# A minibinder on the strands and loops of a LytTR regulator

Let's begin with the surface the binder covers. On our target, a LytTR family transcriptional regulator from Emticicia, strands and loops form a patch of aromatic and aliphatic side chains mixed with charged ones. A 93-residue minibinder meets it with its first and third helices. Every structure and binding verdict here comes from computation, not experiment.

Here is the target: MNSIDFELQKVKATFSHSDYAEDHLQIKVFYLDRWIKIPMEKIVRLEGDCNYTYIYTQNREYLAARTLKDFEKMFGEELFLRIHKSHLVNMMFVKGVEVAKNAGEIKIEGGRHIGVSRRRLKEVINKLAYFHSA

And here is the starting binder: SFENETPEERQKRYLDDASEMANYMLYYGKKILAENKDKSIEEKRKLLEEEADELVATAKEVAAENGIKLSEEELAQFKKGFIRVGERLLRQQ

Modelled complex:
């Protein structure tokens, strides 16, 4: 990244805030030959890989040239939970959590299991319990 | 117009273009693997790397048509990302 691109990344954070500061936060993703908007409540989970993030809905996978950290910052903590350095999950789609010894996994609607970072495990369990008790 | 673009508008278009190109890599990568199931992993990797190179060349050409000169570092980052998409697809087989 050159210095011009770095400066634009800073302004992008401000721009993204203005674009997504509504009650129904949406993200813009590319699908087929056009851009579409997806409400964050339809996003099941996100998976980071360097400068890219894979965005999963119940039916589709999308790719964005943004980091998982960017999405975590954009979405906040009301609906999404960082469970791993590479995984951000929508708590609405979490069906349960399994803990064995020092390892934890969450169960996602549809049967997928995702590992929870050891250092995050206690916080993840507490936040999921709080979210689902309401 | 593009020539009156603010730095902020230019960066947004760059990131949108990067996202678009990454989705093309995802789409074409999946198609390549589906059409070449009988190939070895190394043969599949080579085909995916060739597609990544073509997409980098396309990104460079499209940017130039819009008055944007992508640096060698930016092009290397595109290629690195496209290669990672391909490697992930190979792991998911």
């Amino acid at each position: 990244m050159n210095s011009i691109d770095f400066e634009l990344q800073k302004v992008k954070a401000t721009f993204s805030h203005s674009d997504y500061a509504e009650d129904h936060l949406q993200i813009k993703v590319f699908y087929l030959d056009r851009w579409i908007k997806i409400p964050m409540e339809k996003i099941v989970r996100l998976e980071g890989d360097c400068n890219y993030t894979y965005i999963y809905t119940q039916n589709r996978e999308y790719l964005a040239a943004r980091t998982l950290k960017d999405f975590e910052k954009m979405f906040g903590e009301e609906l999404f939970l960082r469970i791993h350095k590479s995984h951000l999950v929508n708590m609405m789609f979490v069906k349960g959590v399994e803990v064995a010894k020092n390892a934890g996994e969450i169960k996602i609607e549809g049967g997928r299991h995702i590992g929870v970072s050891r250092r995050r495990l206690k916080e993840v369990i507490n936040k999921l319990a709080y979210f689902h008790s309401a | 117009s593009f020539e009156n673009e603010t730095p902020e508008e230019r960066q947004k278009r760059y990131l949108d273009d990067a996202s678009e190109m990454a989705n093309y890599m995802l789409y074409y990568g999946k198609k390549i693997l589906a059409e070449n199931k009988d190939k070895s992993i190394e043969e599949k990797r080579k085909l995916l790397e060739e597609e990544a190179d073509e997409l980098v060349a396309t990104a460079k050409e499209v940017a130039a048509e819009n008055g944007i000169k992508l640096s060698e570092e930016e092009l290397a980052q595109f290629k690195k990302g496209f290669i990672r998409v391909g490697e992930r697809l190979l792991r998911q087989q």

Mutations are always in the binder, and each variant is built on, and compared with, the best design so far.

## Helix 3 and the middle of helix 1

Engagement of the target by the Arg88Ile variant is predicted to wane sharply. On helix 3, Arg88 forms a salt bridge with the target's Glu47, rests against its Tyr54 and hydrogen-bonds to its Tyr56. Isoleucine can make neither polar interaction, which may be why no reliable binding pose emerges.

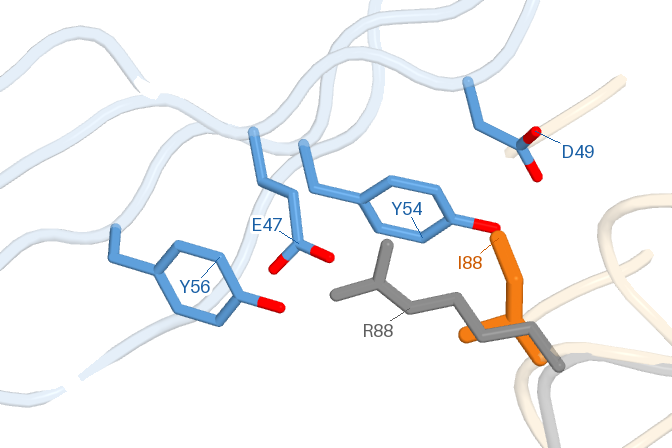
Arg88Ile laid onto the earlier pose, with the old side chain gray, the new one orange, and target Glu47, Tyr54 and Tyr56 blue. These views use one predicted model apiece and draw its polar contacts as dashes; the text counts only contacts that most of the models share.

Here is the call for Ala22Trp: predicted binding is far down. Ala22, on helix 1, nestles against target Tyr52 and Leu63. With tryptophan the binder cannot be placed with confidence, suggesting there is no room for a large ring.

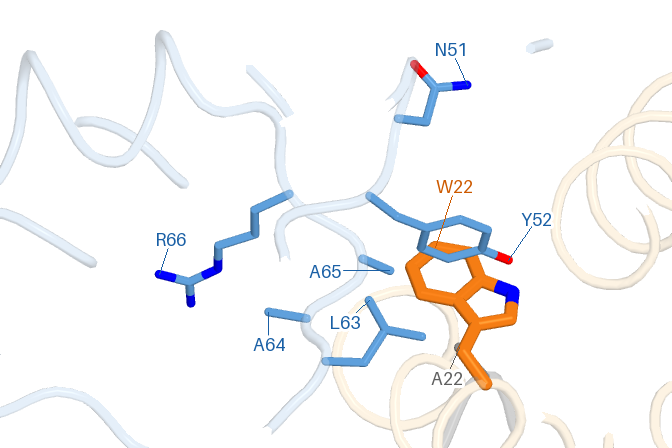
Ala22Trp laid onto the earlier pose, near target Tyr52 and Leu63.

If Ser19Gln and Val85Leu are introduced, the computed verdict is severe impairment. Ser19 on helix 1 hydrogen-bonds to the backbone of target Ala65, while Val85 on helix 3 only grazes target Tyr52, Tyr54 and Leu63. Both replacements add bulk, but the pose is uncertain and we cannot apportion blame.

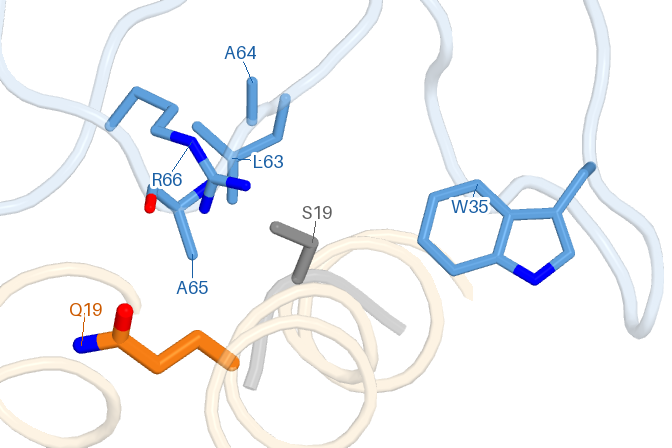
Ser19Gln beside target Trp35, Ala64 and Ala65.

Note that Arg10Tyr with Asp16Phe is expected to weaken the complex greatly. Both sit on helix 1, where Arg10 has no lasting target contact and Asp16 pairs with target Lys28 while leaning on target Trp35. No convincing pose remains. Losing the salt bridge is a plausible cause, though the mutations are not separated.

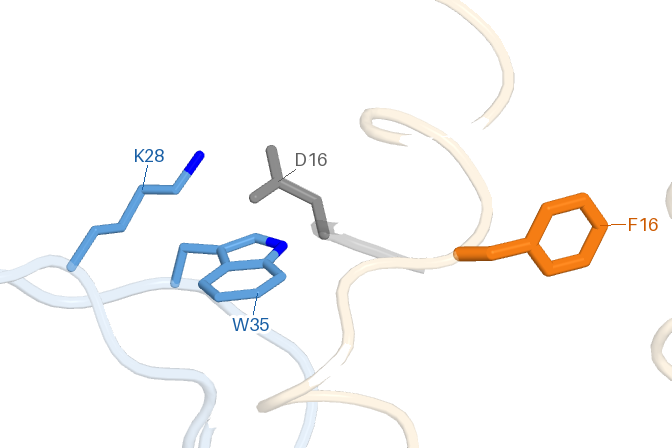
Asp16Phe laid onto the earlier pose, with target Lys28 and Trp35.

## Along helix 1 and across to helix 3

Asp17Leu likely makes a far tighter binder than the starting design, by prediction. Neither side chain at this helix 1 position touches the target steadily, so direct contacts don't explain it. The pose does shift, and perhaps leucine, a better helix former than aspartate, steadies the helix. We carry Leu17 forward.

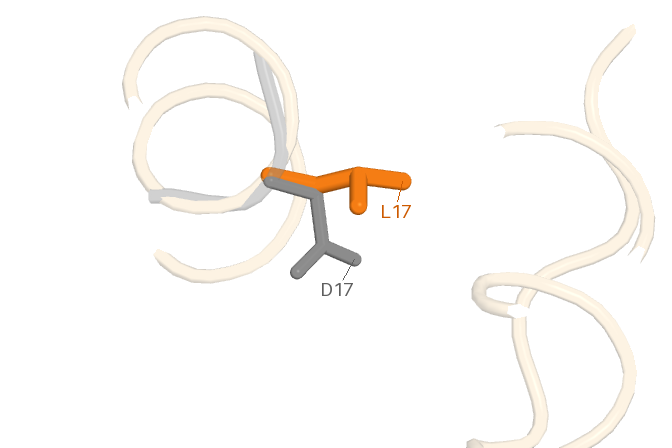
Asp17Leu, with no target residue close enough to be drawn.

With Glu20Trp and Leu26Arg, modelled engagement falls steeply. Trp20 keeps glutamate's contact with target Phe30 and reaches the target's Leu8, Val11 and Leu32 backbone. Arg26 gives up leucine's contact with target Tyr54 and forms a salt bridge with target Glu61. The pose shifts, and despite some gains elsewhere, binder Lys30 loses that same glutamate and binder Asn23 leaves target Phe30. The new contacts may be displacing more useful ones.

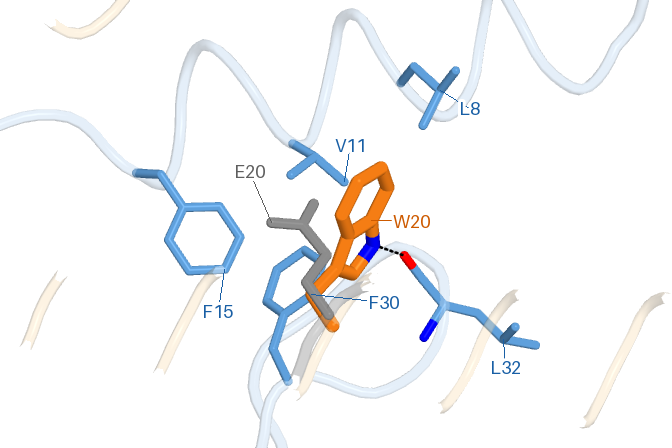
Glu20Trp with target Leu8, Val11, Phe30 and Leu32, the old binder laid onto the new pose.

The call for Glu20Met with Arg88Met is that predicted binding stays about flat. In a shifted pose, Met20 extends beyond target Phe30 to the target's Val11, Thr14, Phe15 and Trp35, and binder Lys12 and Leu17 pick up contacts too. Met88 still lies against target Tyr54 but lacks arginine's polar bonds. Gains and losses may cancel, and neither mutation is kept.

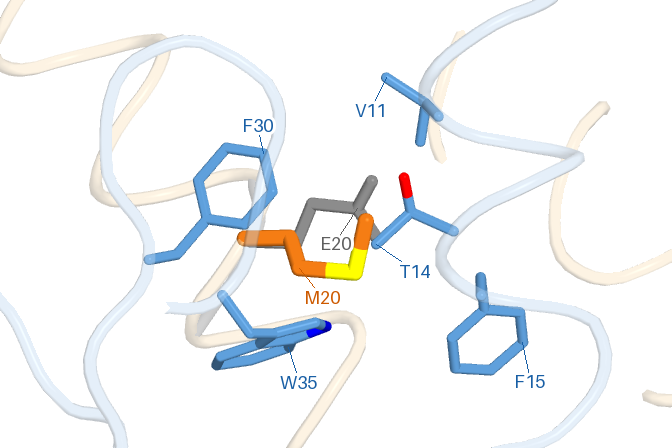
Glu20Met with target Val11, Phe15, Phe30 and Trp35, the old binder laid onto the new pose.

If Ser19Phe is introduced, the prediction is a large impairment. The hydroxyl that could bond to the backbone of target Ala65 gives way to a bulky ring, and the binder finds no dependable position. Together with the glutamine variant, this suggests that so close an approach to the backbone needs a small residue.

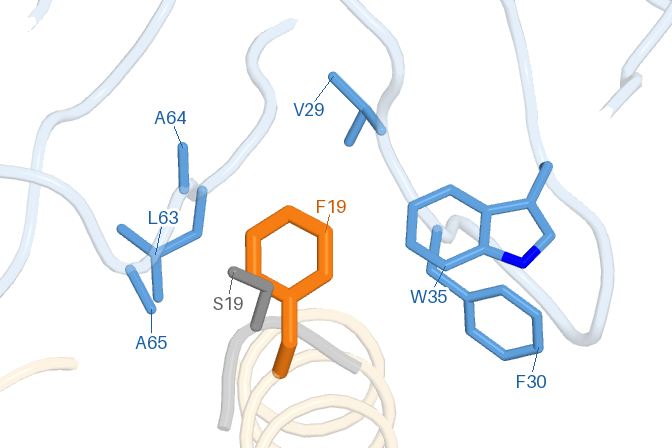
Ser19Phe among target Phe30, Trp35, Leu63 and Ala65.

Ala22Phe with Arg88Met is expected to weaken the complex severely, and no trustworthy pose results. A ring again replaces the methyl group facing target Tyr52 and Leu63, while methionine forfeits the bonds to target Glu47 and Tyr56. Crowding, lost polar bonds or both could be responsible.

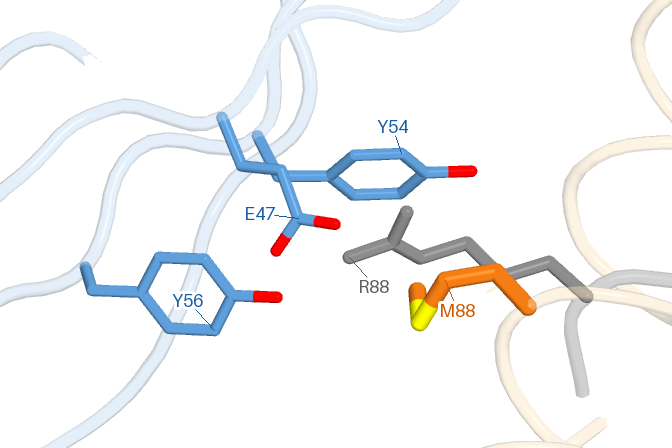
Arg88Met beside target Glu47, Tyr54 and Tyr56.

## The target's acidic residues and their neighbours

Lys30Asn with Arg84Phe likely gives a looser binder, as modelled. On helix 1, Asn30 loses lysine's salt bridge to target Glu61. On helix 3, Phe84 lies against target Asp49 and Cys50 but cannot pair with the aspartate as arginine does. The pose moves as well, and this variant alone cannot tell us which bridge matters.

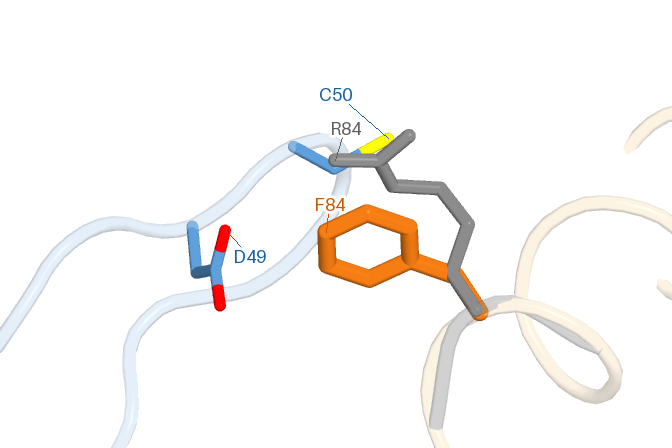
Arg84Phe with target Asp49 and Cys50, the old binder laid onto the new pose.

Engagement by the variant carrying Asn23Ile and Leu26Tyr is predicted to drop drastically. Asn23 sits against target Phe30 and Leu63 and hydrogen-bonds to the latter's backbone, while binder Leu26 touches target Tyr54 and Glu61. Removing an amide and adding a ring could each disturb this stretch of helix 1, and the pose is left unresolved.

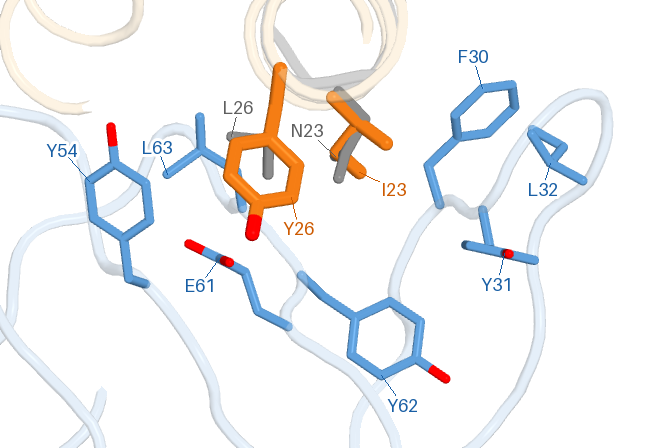
Asn23Ile and Leu26Tyr laid onto the earlier pose, near target Phe30, Tyr54, Glu61 and Leu63.

Here is the call for Arg88Glu: computed binding is down. Glutamate merely brushes target Tyr54, and the bonds to target Glu47 and Tyr56 are gone. The binder shifts, making some new contacts but drawing its Asn23 and Tyr24 off target Phe30. A negative charge presumably suits this acidic corner poorly.

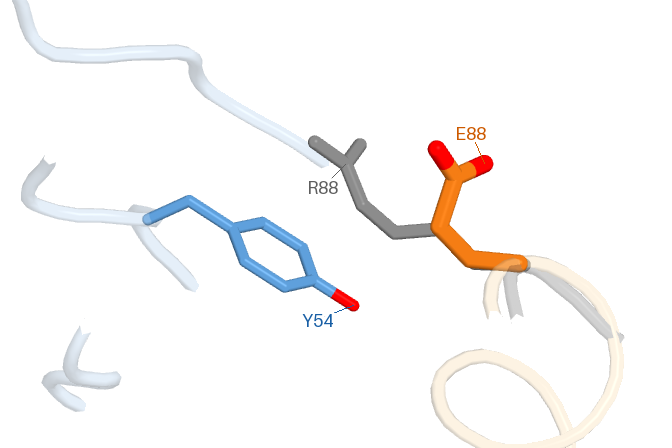
Arg88Glu with target Tyr54, the old binder laid onto the new pose.

If Tyr24Asp and Lys30Arg are introduced, the expected verdict is impairment. On helix 1, Tyr24 covers target Phe30 and Leu32 and bonds to the latter's backbone, whereas aspartate hardly reaches the phenylalanine. Arg30 preserves the salt bridge to target Glu61. That makes the lost ring the likelier cause, although it is not tested alone.

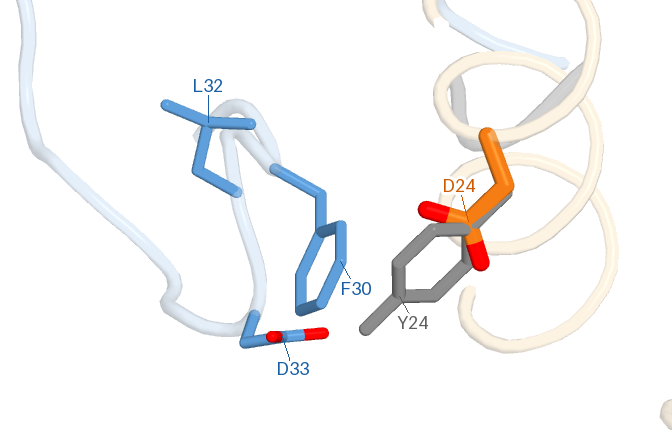
Tyr24Asp near target Phe30, Leu32 and Asp33.

Note that Lys30Asn alone is expected to leave the complex essentially unchanged, and we do not keep it. The salt bridge to target Glu61 disappears with nothing steady in its place, so it appears dispensable. Looking back, this points to Arg84Phe as the costly half of the earlier pair.

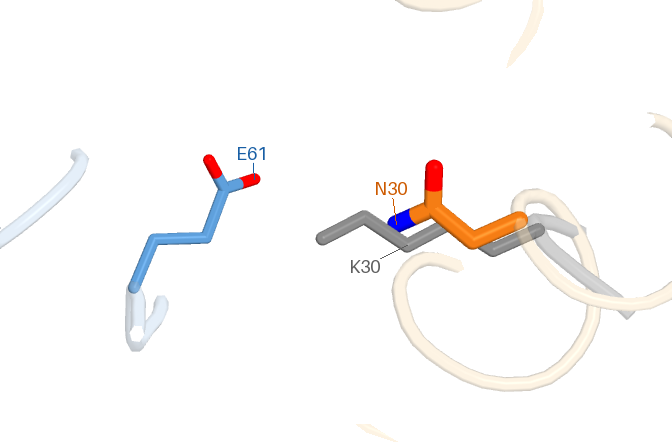
Lys30Asn beside target Glu61.

## Around the target's Leu63 and Tyr52

Asn23Ile by itself is predicted to make a far looser binder than the best design so far. Isoleucine is similar in size to asparagine, but it branches near the backbone and its side chain cannot hydrogen-bond to target Leu63. No clear pose survives. Even among hydrophobic neighbours, a well-placed amide seems to matter.

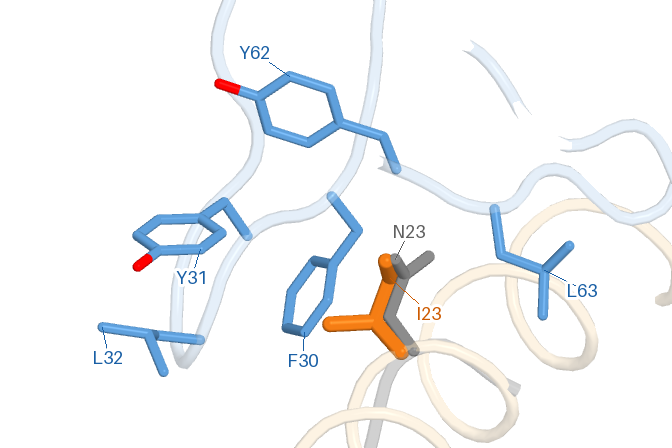
Asn23Ile laid onto the earlier pose, near target Phe30, Tyr62 and Leu63.

Modelled engagement by the Ala22Thr variant wanes greatly. Threonine still touches target Tyr52 and Leu63, but the pose shifts and binder Val85 comes away from that tyrosine. As with the aromatic replacements, the likely problem is space, and even a small branch may push the binder out of place.

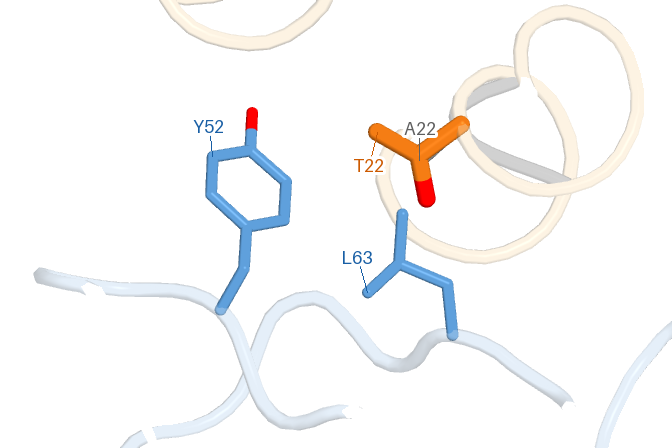
Ala22Thr with target Tyr52 and Leu63, the old binder laid onto the new pose.

The call for Lys12Glu with Gly81Asp is that predicted binding is up. On helix 1, Lys12 sits near the like charge of target Lys28, whereas Glu12 forms a salt bridge with target Arg66. On helix 3, Gly81 scarcely meets target Tyr52, while Asp81 rests against it and gains a hydrogen bond, although binder Val85 loses that ring. Either mutation could supply the benefit, and we carry both forward.

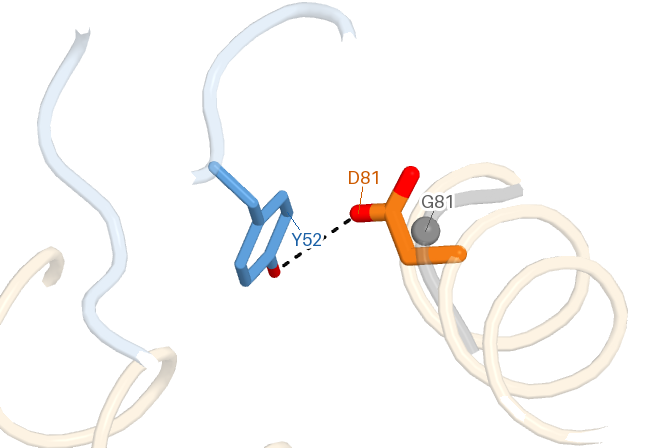
Gly81Asp beside target Tyr52.

If Ala18Met is introduced, the computed verdict is no real change. Alanine at this helix 1 position just skims target Tyr52 and Ala65, and methionine settles against both. The extra contact brings no evident reward, perhaps because pinning down a flexible side chain has a cost. Ala18 stays.

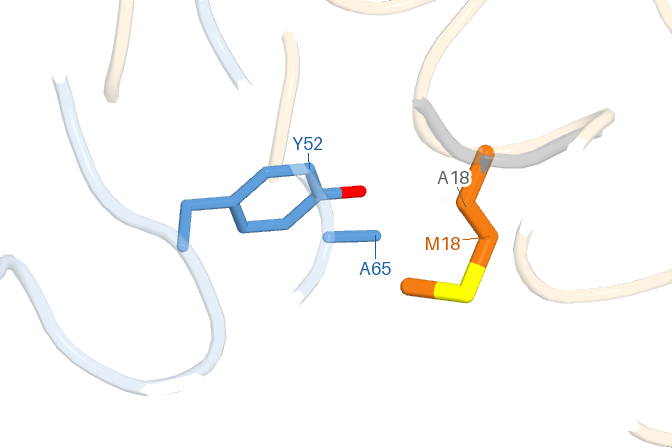
Ala18Met near target Tyr52 and Ala65.

## The interface as a whole

The best design overall carries Lys12Glu, Asp17Leu and Gly81Asp. It is predicted to bind far better than the start, and its interface is modelled with confidence.

Here is its sequence: SFENETPEERQERYLDLASEMANYMLYYGKKILAENKDKSIEEKRKLLEEEADELVATAKEVAAENGIKLSEEELAQFKKDFIRVGERLLRQQ

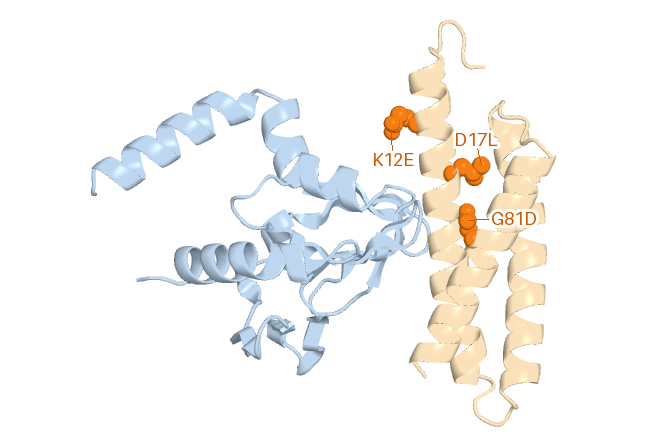
The final complex, with the target pale blue, the binder pale orange, and the side chains from Lys12Glu, Asp17Leu and Gly81Asp as orange spheres.

So what does this target want? In the middle of the binder's helix 1, the predictions favor a close fit: a small serine at 19 against the backbone of target Ala65, alanine at 22 against target Tyr52 and Leu63, and asparagine at 23 bonding to that leucine's backbone. Paired mutations give more tentative support to an acid at 16 and an aromatic ring at 24. Leucine is strongly preferred to aspartate at 17, even without a steady contact.

On helix 3, they favor arginines at 84 and 88, facing target Asp49 and Glu47. Acids at binder positions 12 and 81 are favored as a pair, meeting target Arg66 and Tyr52, while binder positions 18 and 30 show some tolerance.

What the predictions discourage is added bulk at 19 or 22, a hydrophobic substitute for the amide at 23, and giving up either helix 3 arginine without compensation elsewhere.